Nanobody mutations against an excisionase-family DNA-binding protein

The target is a DNA binding domain-containing protein of the excisionase family from Sporobacter termitidis.

Target sequence: MFVNEPNCIRGTNRLNEDQKQPAKLTYTVDEAAEILGLSRPVMYSLCHSPDCKFSIRIGKRILISKVALEAWLSEQAAAQM

Starting nanobody, numbered sequentially like the target: QVQLQESGGGLVQAGGSLRLSCAASGSIDSNIDMGWYRQAPGKQRELVAVIGRRLIFYADSVKGRFTISRDNAKNTVYLQMDSLRPEDTAVYYCNAADRGPSGTEYWGQGTQVTVSS

Computed backbone of the complex, before any changes:
């Protein structure tokens, strides 16, 4: 339990090791498909649409902006009222 | 195995309406997306509309003019197309896609929609 702190620099290595992973800023296509309740092929089709507001194309890779996807989802829920 | 059969295509004047139907045979449960794609000559196939588990999506080019609906009891998806324009001319394909890990897709043979001015 007790860990002696012979090093006053708050254990920079300890802080790095205890540091939580950075908050996710993007989703993969598979993650976004799960969130939206869509199949993978349909999710890819959405991301390839020129109207897509949440996909980020980096070469052949597609990532989904978490903030943009959440905003888009809120718009869809409001529109279905 | 799932088989898709489209119907309802044809020739229509601009401003007119058509209703496409797509009947799925086989055991399609609630774990499948159904939708419509289209492909005009010389262009890539594009998504028109899809019904997922909770979400309905429309391409911006058809919003307000097309309505997708689904009758789960009949395993049938419909596309009501109103205010048709010549640029809607394309072969329309029905699509079903499994939400499971395989992501298996099924395609119909396509039905021609031609909108004349």

All structures and binding effects here are model predictions, not experimental findings.

Comment on whether Asp33Gly favours or disfavours binding of the starting nanobody, the current lead. Prediction: It strongly disfavours binding. Asp33, in CDR1, hydrogen-bonds to the side chain and backbone of target Ser39 and rests against target Leu38, Ser39 and Val42. With glycine, no reliable binding pose emerges. The carboxylate probably anchors the nanobody to this target loop, which glycine has no side chain to do.

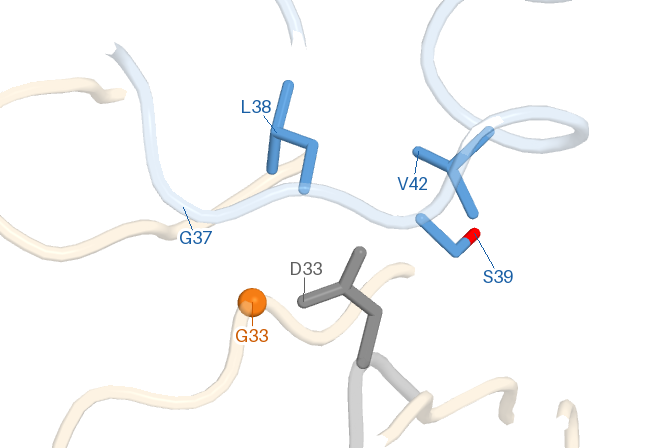
Asp33Gly near target Gly37, Leu38, Ser39 and Val42, with the old side chain in gray, the new in orange and target residues in blue. Here and below, any dashes link polar atoms that lie close in one sampled model; the text follows the consensus of the predictions, so the two can differ.

True or false: relative to the current lead, Asp33Met+Ala59Tyr+Ala97Leu+Asp98Arg would favour binding. Prediction: False; it would strongly disfavour binding. The model cannot place this variant confidently. Methionine cannot reproduce Asp33's hydrogen bonds, while larger residues replace Ala97 against target Pro41, Ala59 near target Asp51 and Asp98 near target Ser39. Losing the aspartate at 33 may be enough, though crowding could contribute.

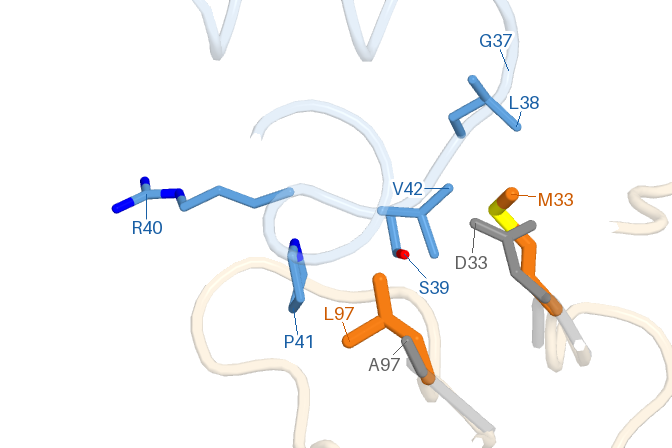
Asp33Met and Ala97Leu overlaid on the earlier pose, beside target Gly37 through Val42.

Is the Ile56Thr variant predicted to strengthen or weaken binding? Prediction: Neither; binding stays about the same. Ile56, in CDR2, only grazes target Gln76 and Gln80, and threonine makes no lasting contact. This side chain seems to contribute little, and the lead is unchanged.

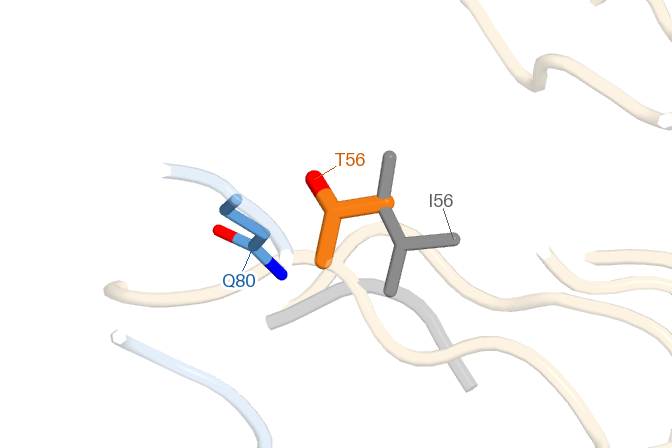
Ile56Thr near target Gln80.

What is Val50Met+Arg54Pro+Leu55Lys+Phe57Trp likely to do to binding? Prediction: Likely diminish it greatly. No dependable pose is found. In the lead's CDR2, Val50 sits against target Val42, Phe57 lies on target Leu46 and Trp72, and Arg54 and Leu55 brush target Leu36. Extra bulk, a charge near nonpolar residues or proline's backbone constraint could each be responsible.

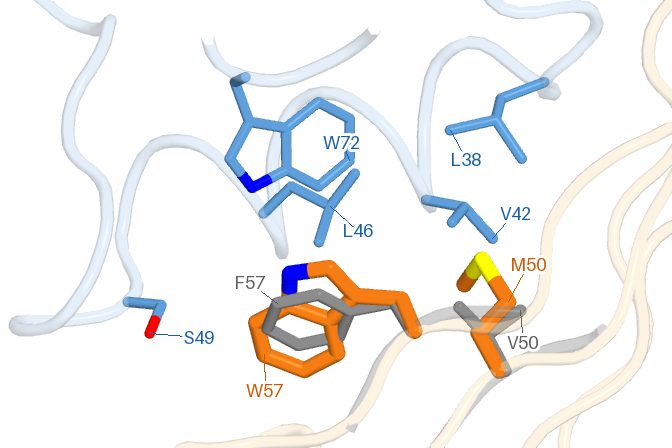
Phe57Trp and Val50Met overlaid on the earlier pose, with target Leu38, Val42, Leu46, Ser49 and Trp72.

Comment on whether Arg53Glu+Gly100Ser+Gly103Ser+Glu105Asp favours or disfavours binding. Prediction: It does neither, and the lead stands. Arg53 in CDR2 touches target Gly37 and shares a backbone hydrogen bond with it, whereas glutamate barely reaches it. In CDR3, Arg99 now leans on Gly37, Ser103 settles against target Pro41, Asp105 keeps glutamate's contact with that proline, and position 100 stays clear. Small losses and gains may cancel.

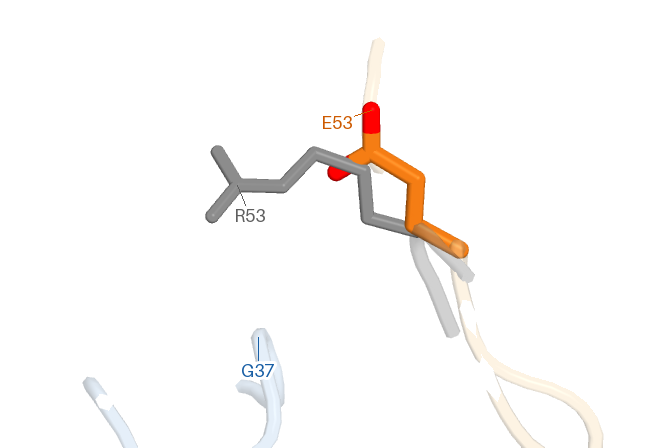
Arg53Glu beside target Gly37.

True or false: relative to the current lead, Phe57Leu would favour binding. Prediction: True. Leucine keeps phenylalanine's contacts with target Leu46 and Trp72 and also reaches target Leu38. Binder Leu55 gains contact with target Leu73, although framework Leu47 loses target Leu46. In this setting, the branched side chain may let CDR2 settle better onto the hydrophobic patch. This variant becomes the current lead.

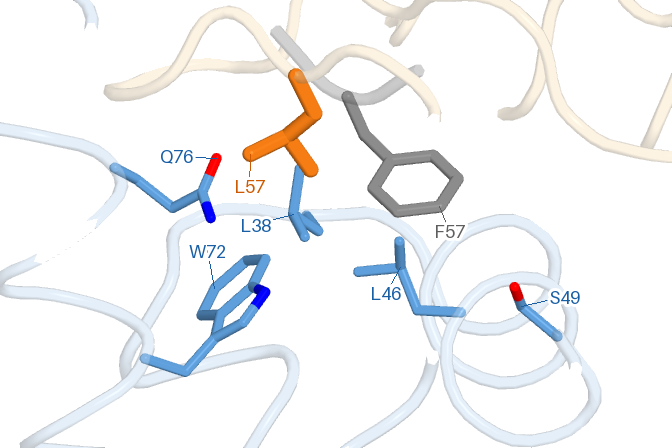
Phe57Leu among target Leu38, Leu46, Ser49, Trp72 and Gln76.

Is the Val50Lys+Ile56Lys+Ser102Arg+Glu105Ile variant predicted to strengthen or weaken binding? Prediction: It weakens binding greatly. The pose becomes uncertain. In the lead, Val50 touches target Val42, Ile56's backbone hydrogen-bonds to target Gln80, Glu105 rests on target Pro41, and Ser102 has no stable partner. Burying lysine's charge against Val42 is a plausible cause, but it is not tested alone.

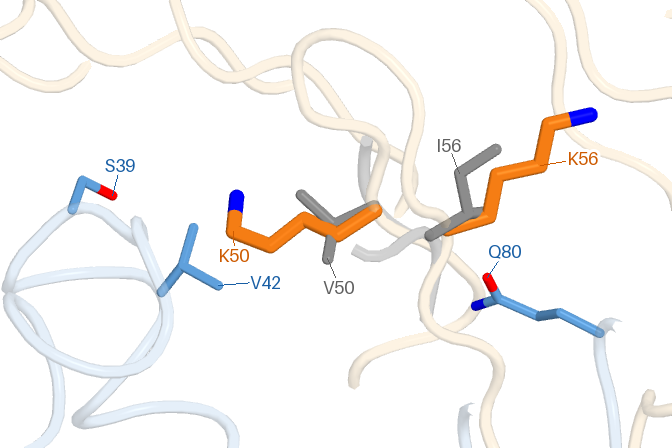
Val50Lys and Ile56Lys overlaid on the earlier pose, with target Ser39, Val42 and Gln80.

What is Gly52Val likely to do to binding? Prediction: Likely diminish it sharply. Gly52, in CDR2, only skims target Gly37 and Leu38, yet valine leaves the model without a convincing pose. There may be no room for a side chain, or the loop may need glycine's backbone freedom. A residue can matter despite making little contact.

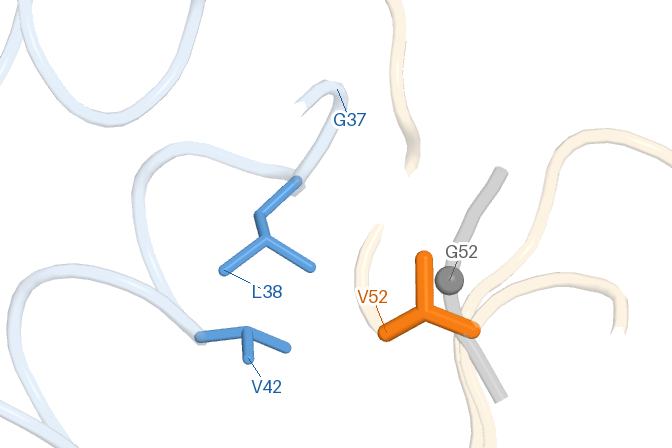
Gly52Val near target Gly37, Leu38 and Val42.

Comment on whether Gly103Ser alone favours or disfavours binding. Prediction: It does neither. Serine turns a glancing contact with target Pro41 into a closer one, but a small polar group probably gains little from a nonpolar ring. The lead keeps glycine.

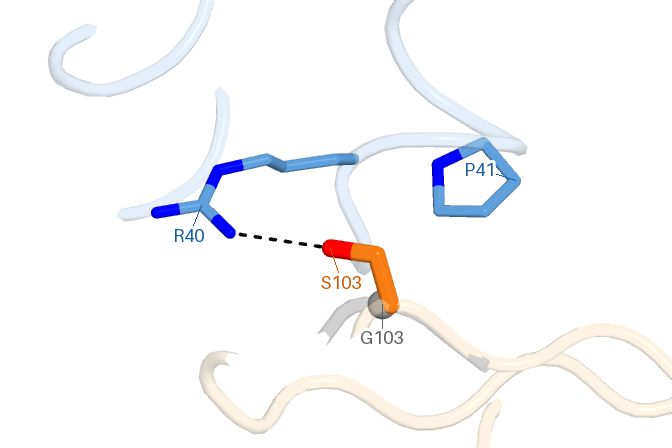
Gly103Ser beside target Arg40 and Pro41.

True or false: relative to the current lead, Leu55Trp would favour binding. Prediction: False; it would disfavour binding. Tryptophan keeps leucine's contacts with target Leu36 and Leu73 and adds target Ala77, so lost contacts do not explain the decline. The broad, rigid ring may suit this site less well than a compact aliphatic group.

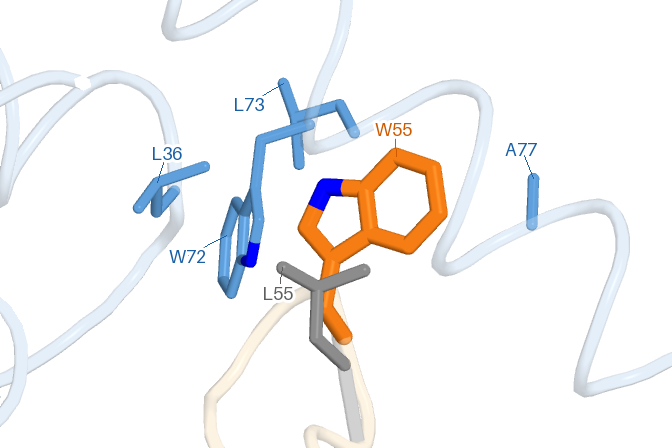
Leu55Trp with target Leu36, Trp72, Leu73 and Ala77.

Is the Arg54Gly+Ile56Val+Arg99Tyr+Ser102Thr variant predicted to strengthen or weaken binding? Prediction: It weakens binding greatly. Glycine loses Arg54's hydrogen bond to the backbone of target Ile35. Val56 keeps the backbone bond to target Gln80, and Thr102 remains unengaged. Tyr99 preserves arginine's hydrogen bond to target Gly37 and contacts with Leu38 and Ser39, and also rests on Gly37. Position 54 shows the visible loss, but removing the two positive charges could matter too.

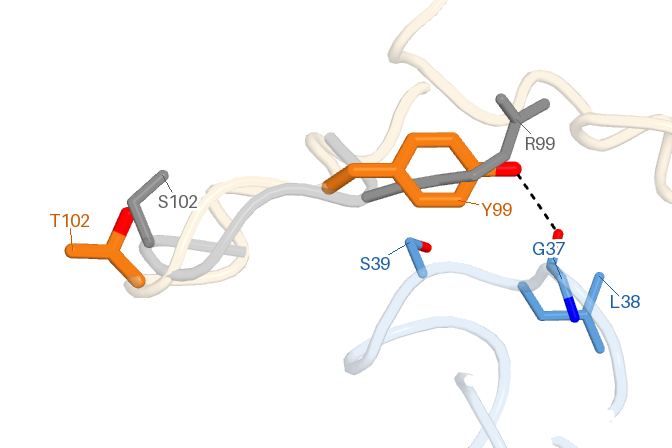
Arg99Tyr and Ser102Thr with target Gly37, Leu38 and Ser39.

What is Asp33Glu+Val50Asn+Arg53Lys+Glu105Ile likely to do to binding? Prediction: Likely diminish it severely. The variant has no well-defined pose. Glutamate keeps Asp33's charge but may overshoot target Ser39, and asparagine brings a polar amide to target Val42. The residues facing target Gly37 and Pro41 also change, so the cause stays open.

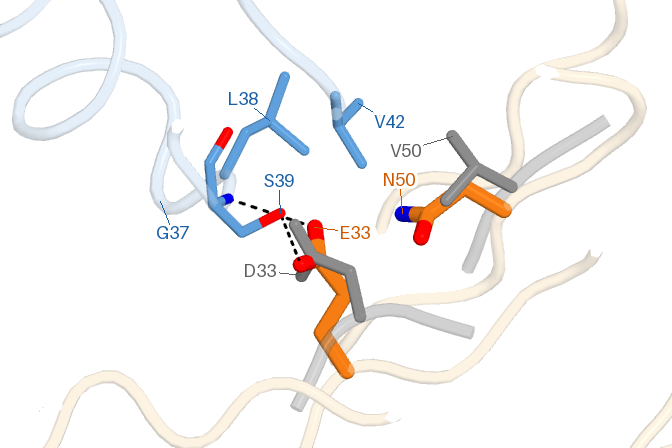
Asp33Glu and Val50Asn near target Gly37, Leu38, Ser39 and Val42.

Comment on whether Arg99Ser favours or disfavours binding. Prediction: It disfavours binding. Arg99 hydrogen-bonds to the backbone of target Gly37 and lies along Leu38 and Ser39. Serine, apparently too short for this role, merely brushes Ser39. A new hydrogen bond from binder Lys63 to target Gln76 does not make up the difference.

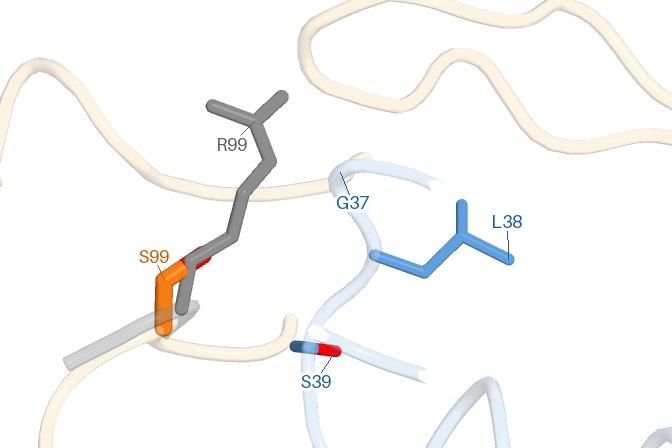
Arg99Ser beside target Gly37, Leu38 and Ser39.

True or false: relative to the current lead, Arg54Leu+Leu55Val+Ala97His+Gly103Val would favour binding. Prediction: False; it would strongly disfavour binding. No trustworthy pose remains. Leucine cannot form Arg54's side-chain hydrogen bond to target Ile35, valine has less reach toward target Leu36 and Leu73, and the larger residues at 97 and 103 may crowd target Pro41. These effects cannot be separated.

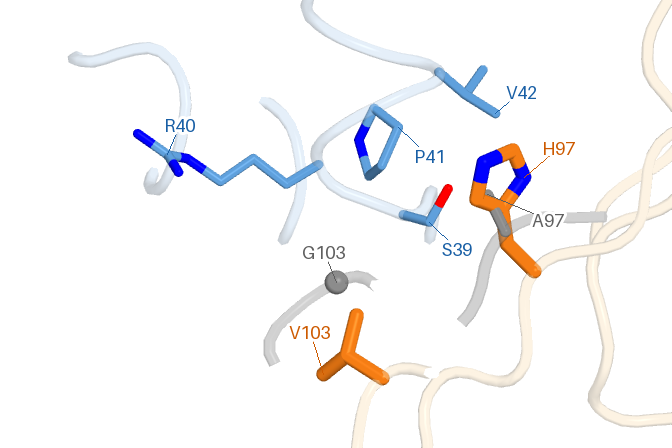
Ala97His and Gly103Val near target Ser39, Arg40, Pro41 and Val42.

Is the Val50Ile+Leu55Ile+Leu57Phe+Pro101Arg variant predicted to strengthen or weaken binding? Prediction: It strengthens binding and becomes the current lead. Ile50 keeps target Val42 and adds Leu46. Ile55 keeps target Leu36 and trades Leu73 for Leu38 and Trp72. The restored Phe57 gives up target Leu38, keeps Leu46 and Trp72, and reaches Ser49 and Asp51. Arg101 loses proline's backbone hydrogen bond to target Arg40.

Elsewhere, binder Leu47 regains target Leu46, Arg54 touches target Leu36, and Ile56's backbone bonds to target Gln76, while Arg53 leaves target Gly37 and Asp33 sits less closely against Ser39. Better hydrophobic packing across CDR2 probably explains the gain, though no single mutation can be credited. With Ile55 covering Leu38, leucine at 57 may no longer be needed.

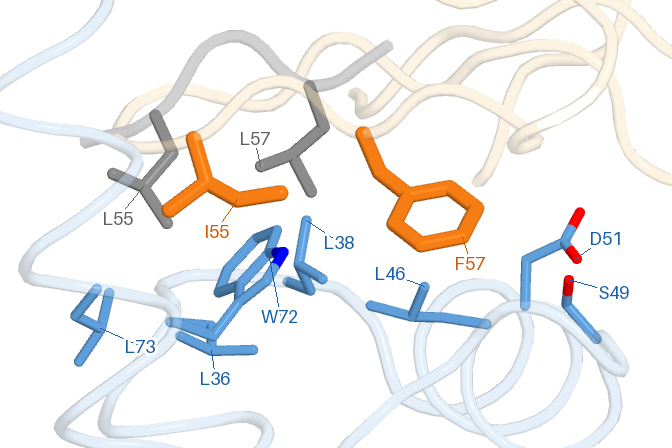
Leu57Phe and Leu55Ile with target Leu36, Leu38, Leu46, Ser49, Asp51, Trp72 and Leu73.

What is Arg101Met likely to do to binding? Prediction: Likely next to nothing. Neither side chain holds a contact with the target, which may explain the tolerance at this CDR3 position. Binder Arg99 gains a salt bridge to target Glu34 without a clear benefit, and the lead keeps Arg101.

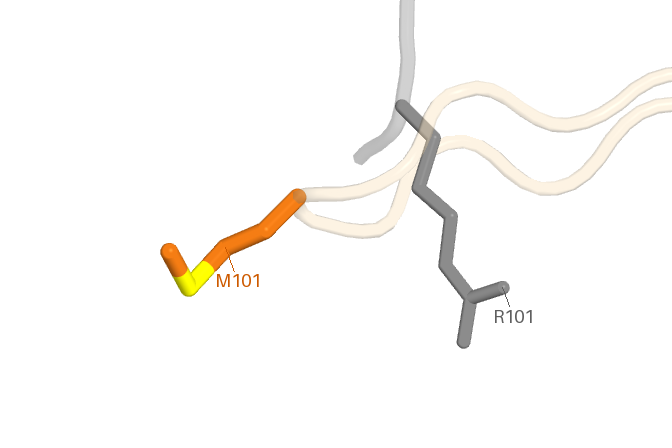
Arg101Met, with the old binder overlaid on the new pose and no target residue close enough to draw.

Comment on whether Ile50Thr+Ile56Arg+Ala59Val+Arg101Lys favours or disfavours binding. Prediction: It strongly disfavours binding. Thr50 keeps target Val42 but loses Leu46, and binder Phe57 slips off target Ser49 and Asp51. Arg56 moves the backbone hydrogen bond from target Gln76 to Gln80 and rests there, Val59 makes only light contact, and Lys101 none that lasts. Binder Arg53 returns to target Gly37 and Leu47 meets target Ser45. A smaller, more polar residue at 50 is a reasonable but unproven explanation.

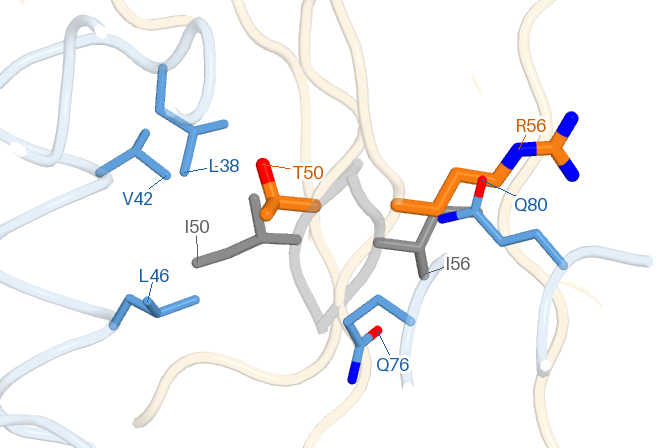
Ile50Thr and Ile56Arg with target Leu38, Val42, Leu46, Gln76 and Gln80.

True or false: relative to the current lead, Ile50Glu would favour binding. Prediction: False; it would strongly disfavour binding. This mutation alone leaves no credible pose. Isoleucine fits against target Val42 and Leu46, where a carboxylate would probably have to shed water without finding a polar partner.

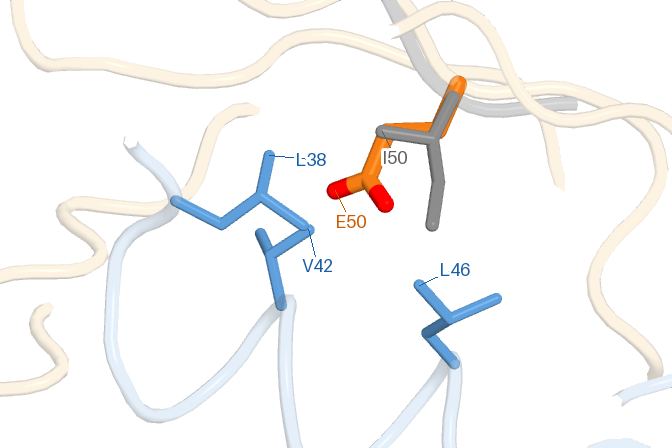
Ile50Glu overlaid on the earlier pose, beside target Leu38, Val42 and Leu46.

Is the Ile50Met+Phe57Asn+Ala59Tyr+Glu105Phe variant predicted to strengthen or weaken binding? Prediction: It weakens binding greatly. The model settles on no pose. Asparagine removes the ring covering target Leu46 and Trp72, methionine changes the shape facing target Val42, and bulky aromatics arrive near target Asp51 and Pro41. Disrupted hydrophobic packing is plausible, but the blame cannot be assigned to one mutation.

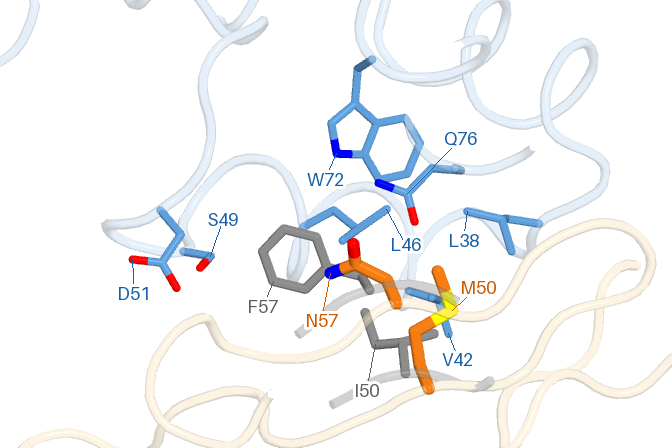
Phe57Asn and Ile50Met overlaid on the earlier pose, with target Leu38, Val42, Leu46, Ser49, Asp51, Trp72 and Gln76.

The best design overall is the current lead, Val50Ile+Leu55Ile+Pro101Arg relative to the start, with position 57 back at phenylalanine. It has a confidently modelled interface and is predicted to bind far better than the starting nanobody.

Final sequence: QVQLQESGGGLVQAGGSLRLSCAASGSIDSNIDMGWYRQAPGKQRELVAIIGRRIIFYADSVKGRFTISRDNAKNTVYLQMDSLRPEDTAVYYCNAADRGRSGTEYWGQGTQVTVSS

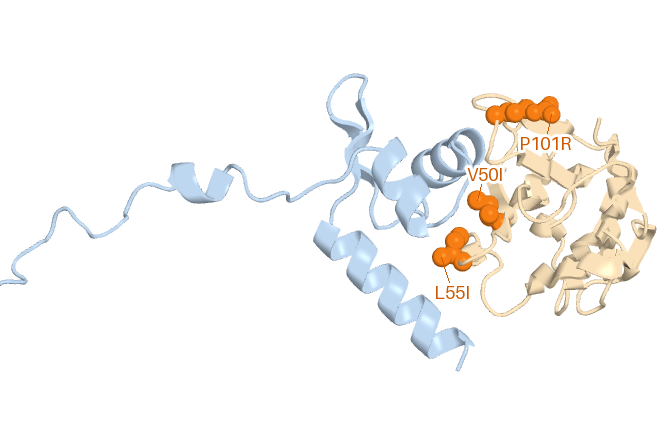
The final complex, with the target pale blue, the binder pale orange and side chains that differ from the start as orange spheres.

The predictions favour a binder that covers the target's hydrophobic patch of Leu36, Leu38, Val42, Leu46 and Trp72 with well-fitted nonpolar side chains: isoleucine or valine at 50, isoleucine or leucine at 55, and phenylalanine or leucine at 57, depending on its neighbours. They also favour hydrogen bonds to the target's Gly37 to Ser39 loop from Asp33 and the long Arg99, with glycine kept at 52.

Around this core, binder Arg54 hydrogen-bonds to the backbone of target Glu34, Tyr37 bonds to target Ser45, Asp60 forms a salt bridge with target Lys53, and Glu105 rests on target Pro41, although none is tested alone. Binder positions 56, 101 and 103 tolerate the single substitutions tried, without benefit. The predictions argue against removing the aspartate at 33, placing charged or polar groups at 50, adding bulk at 52 or 55, and shortening 99. An added contact is not by itself a sign of better predicted binding.